Reshaping a minibinder against a Halobacillus phosphatase

The target was D,D-heptose 1,7-bisphosphate phosphatase from Halobacillus: MRAVFIDRDGTLGGSDQIEYPGEFTLYKGVEEHIRKLKDSGFLLFSFTNQPGISEGRCSKEQFRKELLGFGMDDVYLCPHKPSDQCECRKPATGMIEEACYDYHLKLNECIVIGDRLKDMEAGKRAGCKRILVRTGGGEEALRELERNQEVVFIHYVAIDINDAIQWLLRSL

The starting design was a 68-residue minibinder: DLYQRHVIEAVKKHLREEEGEDPEDYNQSKVAVLQILAQDGNIYTQEVLVVKKSGESKVLEVEVDFSN

Backbone model:
Amino acid sequence: MRAVFIDRDGTLGGSDQIEYPGEFTLYKGVEEHIRKLKDSGFLLFSFTNQPGISEGRCSKEQFRKELLGFGMDDVYLCPHKPSDQCECRKPATGMIEEACYDYHLKLNECIVIGDRLKDMEAGKRAGCKRILVRTGGGEEALRELERNQEVVFIHYVAIDINDAIQWLLRSL
Amino acid sequence: DLYQRHVIEAVKKHLREEEGEDPEDYNQSKVAVLQILAQDGNIYTQEVLVVKKSGESKVLEVEVDFSN
């Protein structure tokens, strides 16, 4: 099976900062494009770092309900702070590996879409194709690629998530 | 990844032939495909961001042949 891992904040909607359920708004056209991608035979998974969960600001259930409501097939959340040194917080691959086990994925046929280099690095480490969106933190992520020592190949830099989905549909 | 390999080989060829530069001065794994400018069959003209090992970046217009 093959899947698309899609970040939430700055990718599906909102901004380059975490916005909790109730204040988060999808970008225009996202629901239509998610449906097209699902109709083409991809599973769609959220994979999002949400340290606000461990801080008591919001629950896993609230994020899960929201993301399933947008049309995701399943939701993977990391509730940990960066200092917790867990295996699931991006750029670690724990969320991708869990989905791979649960759904028997061919990771070299899977794609990561996100607005930050940590999303790209998680994808590289897991063996997925990588699409960076320019929304949210995406322009800063491109500048970080120029300045930082992080080594990652980015398969496509999309204007937004809708462009990323159109690129995927053409590449099928 | 075969896609990545095709793009990297096209970048190396472009640097040598069009820029007169040594591909070894570049981080060959630090590459981003920014835009598809044109397609003629399996040959794609792409804008690609590349980064020198010194840290300087540039955008190249490269032809990538995906035939093989």
């Amino acid at each position: 099976m093959r899947a698309v891992f899609i970040d939430r904040d700055g990718t599906l909607g909102g901004s380059d900062q975490i916005e909790y359920p109730g204040e988060f708004t999808l970008y225009k056209g996202v629901e239509e494009h998610i449906r097209k991608l699902k109709d083409s035979g991809f599973l769609l998974f959220s994979f999002t770092n949400q340290p606000g969960i461990s801080e008591g600001r919001c629950s896993k259930e609230q994020f899960r309900k929201e993301l399933l409501g947008f049309g995701m097939d399943d939701v993977y959340l990391c509730p940990h702070k960066p200092s917790d040194q867990c295996e699931c917080r991006k750029p670690a691959t724990g969320m991708i590996e869990e989905a791979c086990y649960d759904y028997h994925l061919k990771l070299n046929e899977c794609i990561v879409i996100g607005d930050r280099l940590k999303d790209m690095e998680a994808g590289k480490r897991a063996g997925c194709k990588r699409i960076l969106v320019r929304t949210g933190g995406g322009e800063e992520a491109l500048r970080e690629l120029e300045r930082n020592q992080e080594v990652v190949f980015i398969h496509y830099v999309a204007i937004d998530i809708n462009d990323a989905i159109q690129w995927l549909l053409r590449s099928l | 990844d075969l896609y990545q390999r095709h793009v990297i080989e096209a970048v190396k060829k472009h640097l040598r032939e069009e820029e007169g530069e040594d591909p070894e001065d570049y981080n060959q794994s630090k590459v981003a495909v920014l835009q598809i400018l044109a397609q003629d069959g399996n040959i794609y003209t792409q804008e690609v961001l590349v980064v020198k090992k010194s840290g300087e970046s540039k955008v190249l217009e490269v032809e990538v042949d995906f035939s093989n």

The site centered on the target's Phe153 to Val157; residues numbered above 100 are always the target's, and the rest the binder's. Ser29, Val31 and Val33 followed this stretch through backbone hydrogen bonds, while Ala32 rested on Ile154 and Leu34 on Val157. The binder's first helix covered Phe153, and Lys30 and Ser57 reached the target helix bearing Leu145 and Glu146.

All structures here were modelled, so every effect on binding is a prediction, not a measurement. Each mutant was compared with the parent sequence, the best design up to that point.

We begin with arginine in place of both Tyr3 and Val33, threonine in place of Ser29 and aspartate in place of Ser57. Predicted binding was far weaker, with no reliable placement on the target. Tyr3 had lain against Phe153 and His155, and Val33 against His155, so charged side chains may have suited this patch poorly, though no single mutation could be blamed.

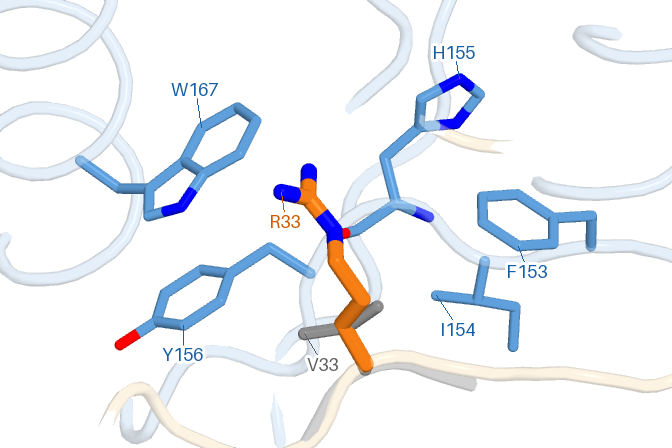
Arginine (orange) in place of Val33 (gray), overlaid on the parent pose, with target Phe153 to Tyr156 and Trp167 in blue. The close-ups each come from a single predicted structure, whose polar contacts are dashed; some don't hold up in repeat predictions, and the text doesn't count them.

With lysine in place of Asp1 and Val31, leucine in place of Ile8 and serine in place of Gly55, the design ranked far lower. Its binding position was uncertain. Asp1 had hydrogen-bonded to His155, and Ile8 and Val31 had touched Phe153, contacts the replacements may have disturbed.

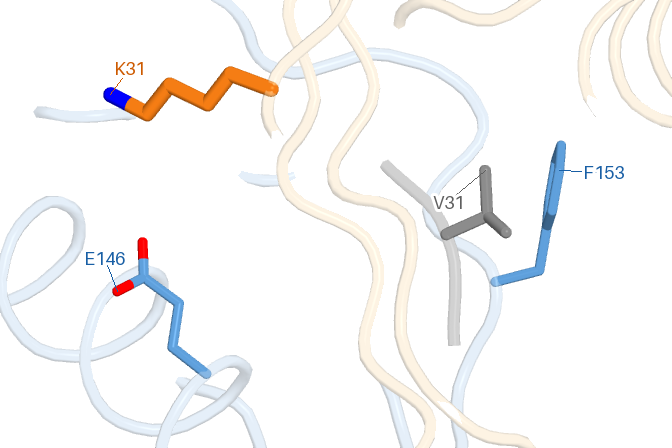
Lysine in place of Val31, overlaid on the parent pose near target Glu146 and Phe153.

Next came isoleucine in place of Leu2, glutamate in place of Ile36, aspartate in place of Glu47 and threonine in place of Val59. The modelled interface deteriorated. Ile36 had only grazed the target, whereas Glu36 formed a hydrogen bond to Trp167 and a salt bridge to Arg170. The other positions made no lasting contact; perhaps the mutations in the binder's strands cost more than the new bonds returned.

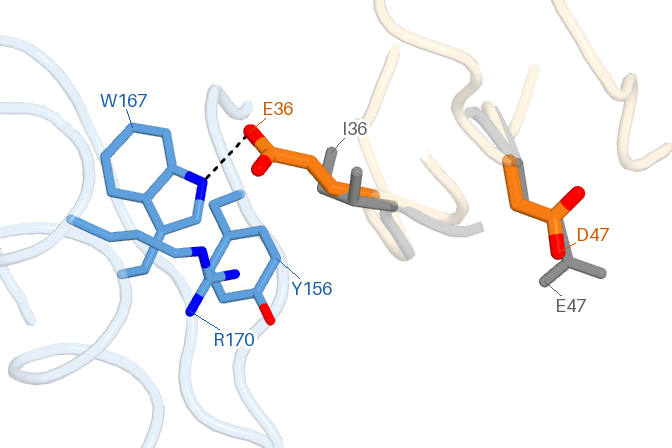
Glutamate in place of Ile36 and aspartate in place of Glu47, with target Tyr156, Trp167 and Arg170.

Aspartate in place of Ser29 was predicted to improve binding, and was carried forward. This loop residue kept the same backbone hydrogen bond to Phe153, so the contacts did not explain the gain. Aspartate may have favored the loop's bound shape.

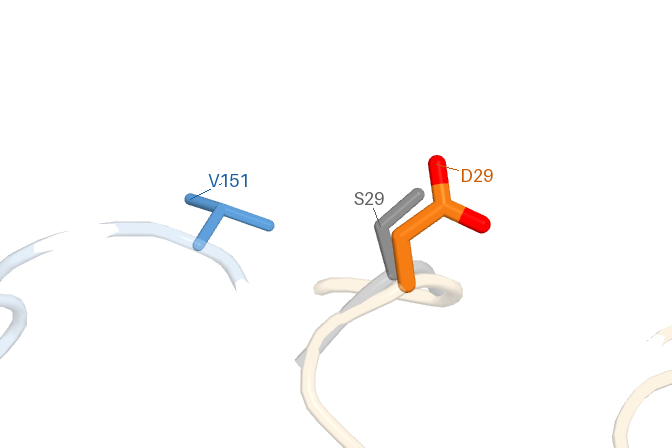
Aspartate in place of Ser29, near target Val151.

Lysine in place of His6 left predicted affinity about the same, and was not kept. Neither side chain engaged the target from this spot in the first helix, although Leu49 gained a contact with Leu142.

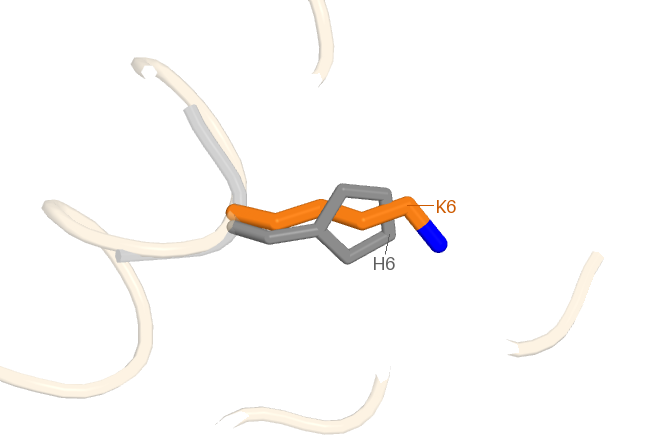
Lysine in place of His6, with no target residue close enough to show.

Lysine in place of His6 then returned alongside isoleucine in place of Leu15, leucine in place of Gln28 and serine in place of Val31. This mutant ranked higher and became the parent sequence. Ser31 preserved valine's contact with Phe153 and backbone bond to Ile154, Leu28 brushed Phe153, and positions 6 and 15 stayed off the interface. Ile8 lost its contact with Phe153, but Lys30 bonded to the Glu146 backbone, and Leu34 and Leu49 met Leu142. A closer fit to the target helix may have helped, though no one mutation could take the credit.

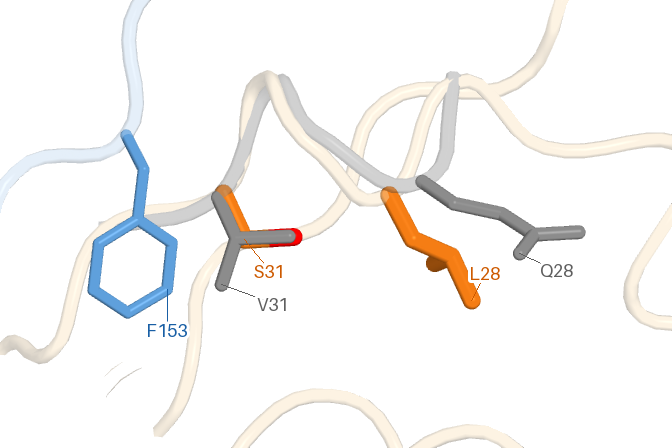
Serine in place of Val31 and leucine in place of Gln28, beside target Phe153.

Asparagine in place of Tyr3, phenylalanine in place of Leu34, glutamate in place of Leu49 and aspartate in place of Glu56 were together predicted to impair binding severely. No dependable complex emerged. Tyr3 had spanned Phe153, His155 and Trp167, and both leucines had met Leu142, so disrupted hydrophobic packing was a plausible cause.

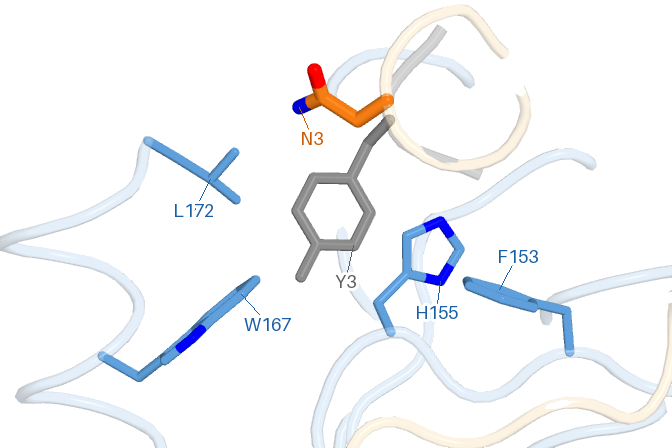
Asparagine in place of Tyr3, overlaid on the parent pose with target Phe153, His155, Trp167 and Leu172.

Another mutant put glutamate in place of Leu2, lysine in place of Gln35, aspartate in place of Asn42 and leucine in place of Phe66. Predicted affinity was higher, and all four were kept. Only Lys35 reached the target, lightly touching Tyr156, which left the gain largely unexplained.

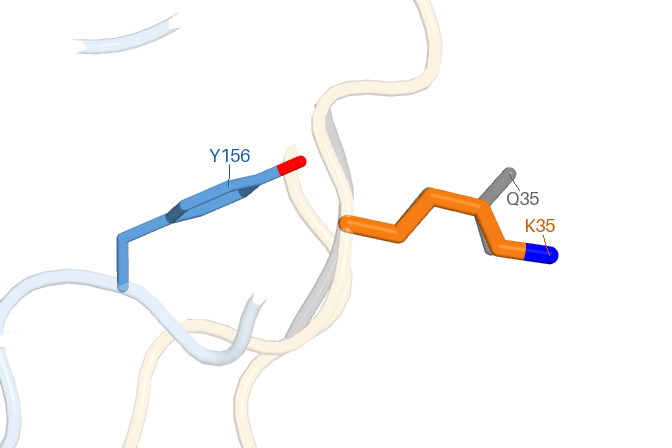
Lysine in place of Gln35, near target Tyr156.

With leucine in place of Asp29, valine in place of Ser31, proline in place of Ile36 and asparagine in place of Asp42, the modelled interface deteriorated sharply. Leu29 leaned on Val151, and its backbone bond moved from Phe153 to Val152. Val31 matched serine's contacts, but packing was lost between Asp1 and His155, Val33 and Tyr156, and Leu34 and Leu142. Proline lacks a backbone amide hydrogen and may have distorted the binder's first strand.

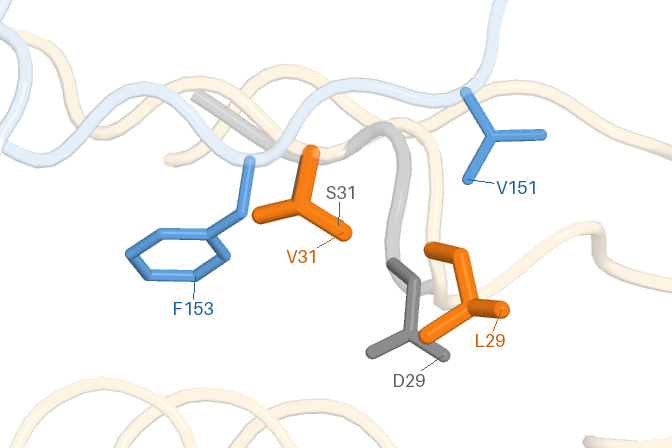
Valine in place of Ser31 and leucine in place of Asp29, with target Val151 and Phe153.

Tyrosine in place of Gln46 made predicted binding stronger and entered the parent sequence. Neither residue held a contact with the target. Tyrosine generally suits beta strands, so it may have steadied the binder's second strand.

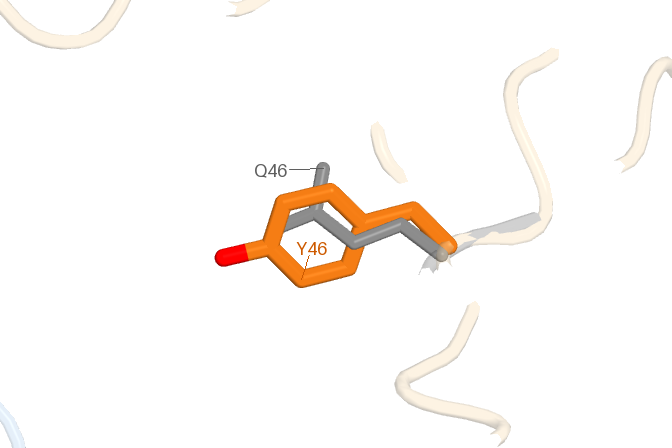
Tyrosine in place of Gln46, with no target residue close enough to show.

Isoleucine in place of Glu2 came with leucine in place of Asp29, valine in place of Ser31 and proline in place of Ile36. The combination ranked far lower. Leu29 added contacts with Val151 and Val152, and Pro36 pressed against Tyr156, yet Lys30 lost its bond to Glu146 and Leu34 again left Leu142. The repeat pointed to the shared mutations at 29, 31 and 36, without separating them.

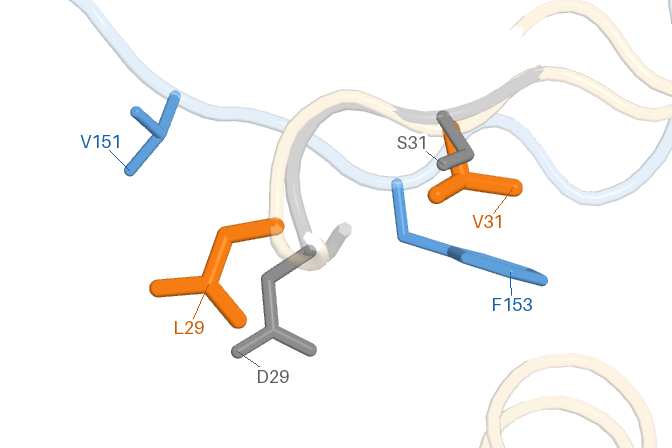
Valine in place of Ser31 and leucine in place of Asp29, beside target Val151 and Phe153.

Then came tryptophan in place of Tyr3, methionine in place of Asp29, tyrosine in place of Ser31 and phenylalanine in place of Ile36. Predicted affinity was far lower, and the binder could not be placed with confidence. Every replacement was larger, and the bulk may have crowded Phe153, where Tyr3, Asp29 and Ser31 had converged.

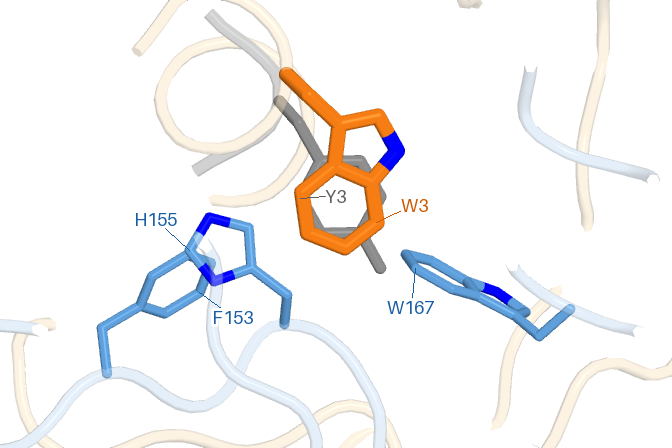
Tryptophan in place of Tyr3, with target Phe153, His155 and Trp167.

Glutamine in place of Lys30 was predicted to impair binding. Lysine had stretched along Leu145, Glu146 and Val151, bonding to the backbones of Glu146 and Asn148. Glutamine bonded instead to the Leu145 backbone and the Asn148 side chain. Asn27 and Leu49 gained contacts, while Val51 lost Glu146. Lysine's positive charge probably better suited the carbonyls at the end of this acidic stretch of helix.

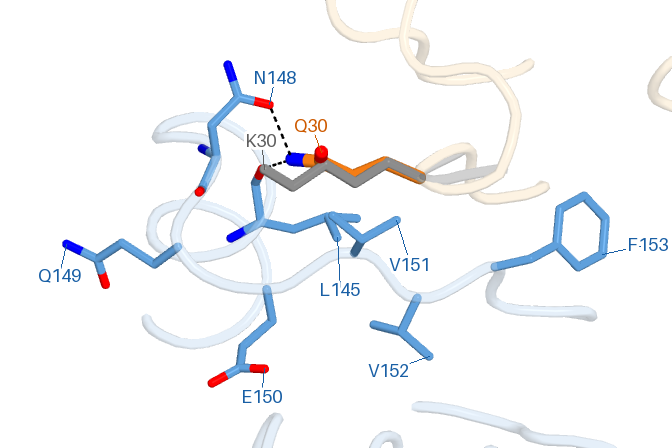
Glutamine in place of Lys30, with target Leu145 and Asn148 to Phe153.

Arginine in place of Gln4 and Lys30, leucine in place of Glu19 and serine in place of Ile36 gave much weaker predicted binding. Gln4 had hydrogen-bonded to Arg130, whereas Arg4 put a like charge beside it, probably causing repulsion. Arg30 found backbone bonds to Leu145, Glu146 and Glu150, but its own effect could not be isolated. Positions 19 and 36 made no lasting contact.

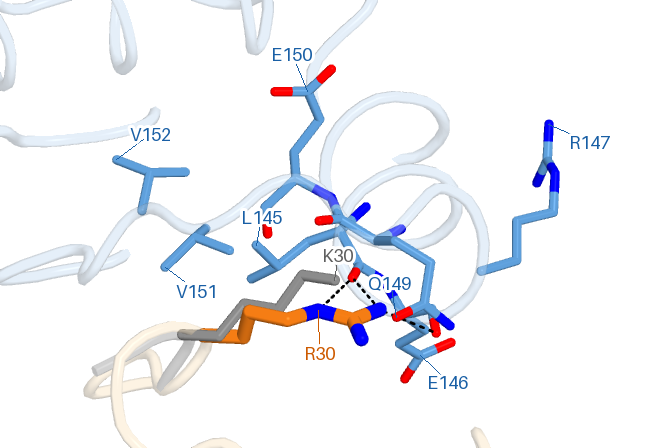
Arginine in place of Lys30, with target Leu145 to Arg147 and Gln149 to Val152.

A mutant with asparagine in place of Asp1, Lys30 and Ser57, and histidine in place of Gly55, ranked far lower. Asn30 bonded to the Val152 backbone, apparently too short to reach lysine's partners. Asn1 kept its hydrogen bond to His155 but lost the packing, and position 57 lost the bond from its own backbone to Glu146, although His55 gained a bond to that residue.

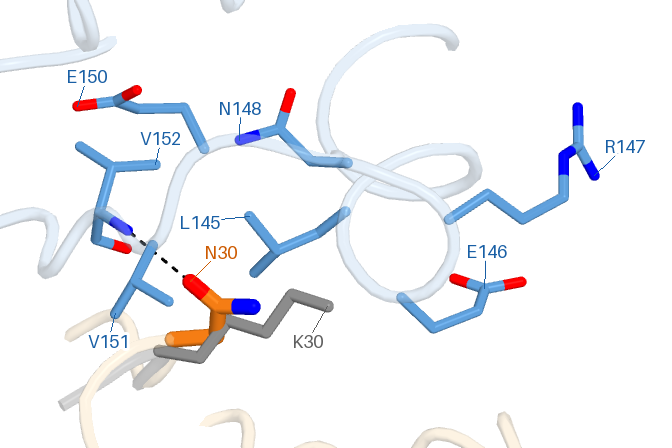
Asparagine in place of Lys30, with target Leu145 to Asn148 and Glu150 to Val152.

With arginine in place of Ala32 alone, predicted binding was far weaker. No reliable pose remained. Alanine's methyl group had sat against Ile154, in a hydrophobic spot that probably could accommodate neither arginine's length nor its charge.

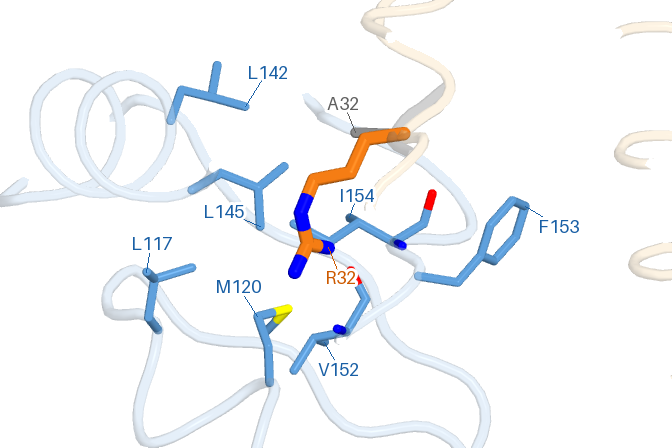
Arginine in place of Ala32, overlaid on the parent pose among target residues including Leu142, Leu145, Val152 and Ile154.

Threonine in place of Asp1, isoleucine in place of Tyr3 and tyrosine in place of both Gln4 and Ala32 lowered predicted affinity greatly. The binding arrangement was unresolved. Crowding at position 32 was again plausible, but the side chains that had engaged His155 and Arg130 were gone too.

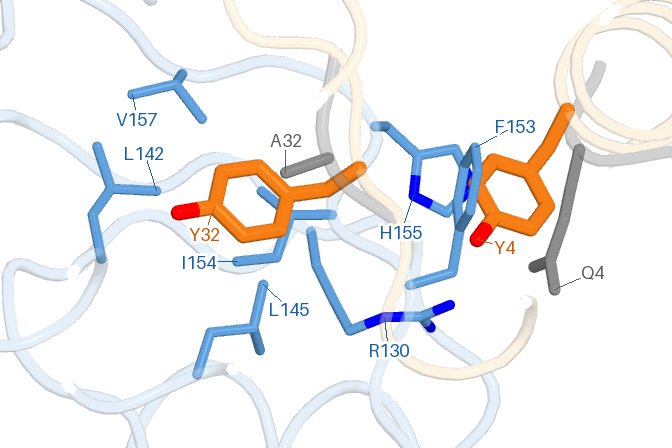
Tyrosine in place of Gln4 and Ala32, overlaid on the parent pose with target residues including Arg130, Phe153 and Ile154.

Isoleucine in place of Leu49 ranked lower. In the parent sequence, this second-strand leucine had skimmed Leu142 and Leu145, whereas isoleucine skimmed only Leu145. Branching nearer the backbone may have fitted less well, though so faint a contact explained little.

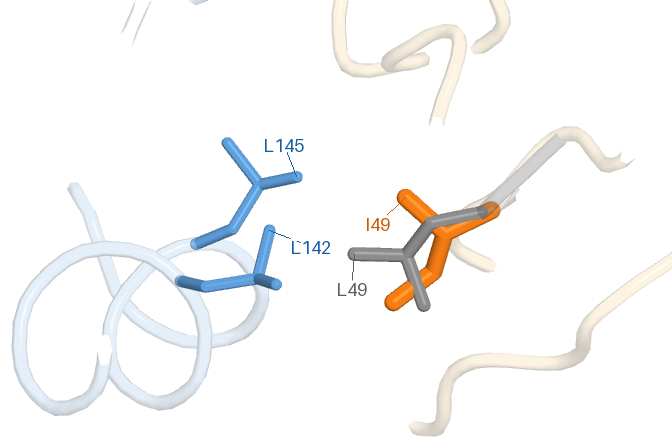
Isoleucine in place of Leu49, near target Leu142 and Leu145.

With serine in place of Tyr3, isoleucine in place of Gln4, methionine in place of Leu34 and lysine in place of Glu56, the modelled interface deteriorated greatly. Ser3 scarcely reached His155, Ile4 met Phe153 and His155 but offered Arg130 no hydrogen bond, and Asp1 lost its packing against His155. Met34 and Lys56 kept their predecessors' contacts, suggesting that the damage lay in the first helix.

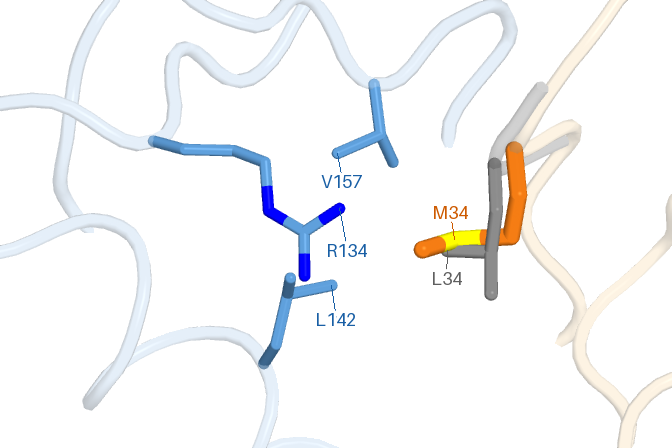
Methionine in place of Leu34, with target Arg134, Leu142 and Val157.

The best design overall was the mutant that introduced Tyr46, which also carried Glu2, Lys6, Ile15, Leu28, Asp29, Ser31, Lys35, Asp42 and Leu66. It ranked far higher than the start, with a confidently predicted interface.

Its sequence was: DEYQRKVIEAVKKHIREEEGEDPEDYNLDKSAVLKILAQDGDIYTYEVLVVKKSGESKVLEVEVDLSN

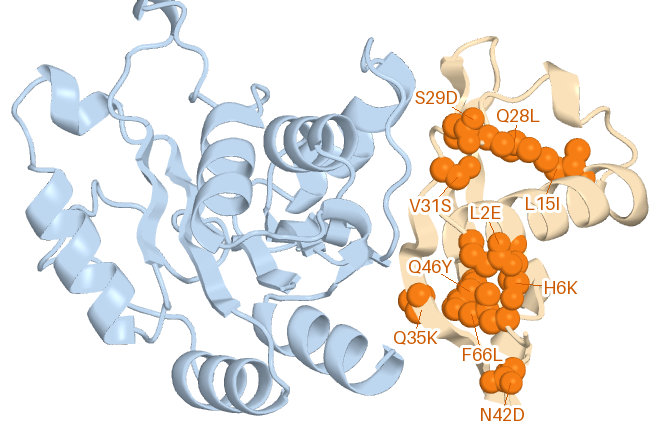
The final complex, with the target pale blue, the binder pale orange and side chains that differ from the start as orange spheres.

So what did this target want? The predictions favored backbone pairing from binder positions 29, 31 and 33 to Phe153, Ile154 and Val157, with aspartate preferred to serine at 29. They favored a small alanine at 32 against Ile154, and a long, positive lysine at 30 reaching the end of the target helix. On the less direct evidence of combined mutations, they also favored Tyr3 across Phe153, His155 and Trp167, Asp1 beside His155, a neutral hydrogen-bonding Gln4 facing Arg130, hydrophobic side chains at 33 and 34, and Ser57 against Glu146.

The predictions argued against a bulky, charged residue at 32 and, more tentatively, against positive charge facing Arg130, proline in the pairing strand and crowding around Phe153. Added contacts at the rim did not ensure stronger predicted binding, while some gains came from residues that hardly met the target at all.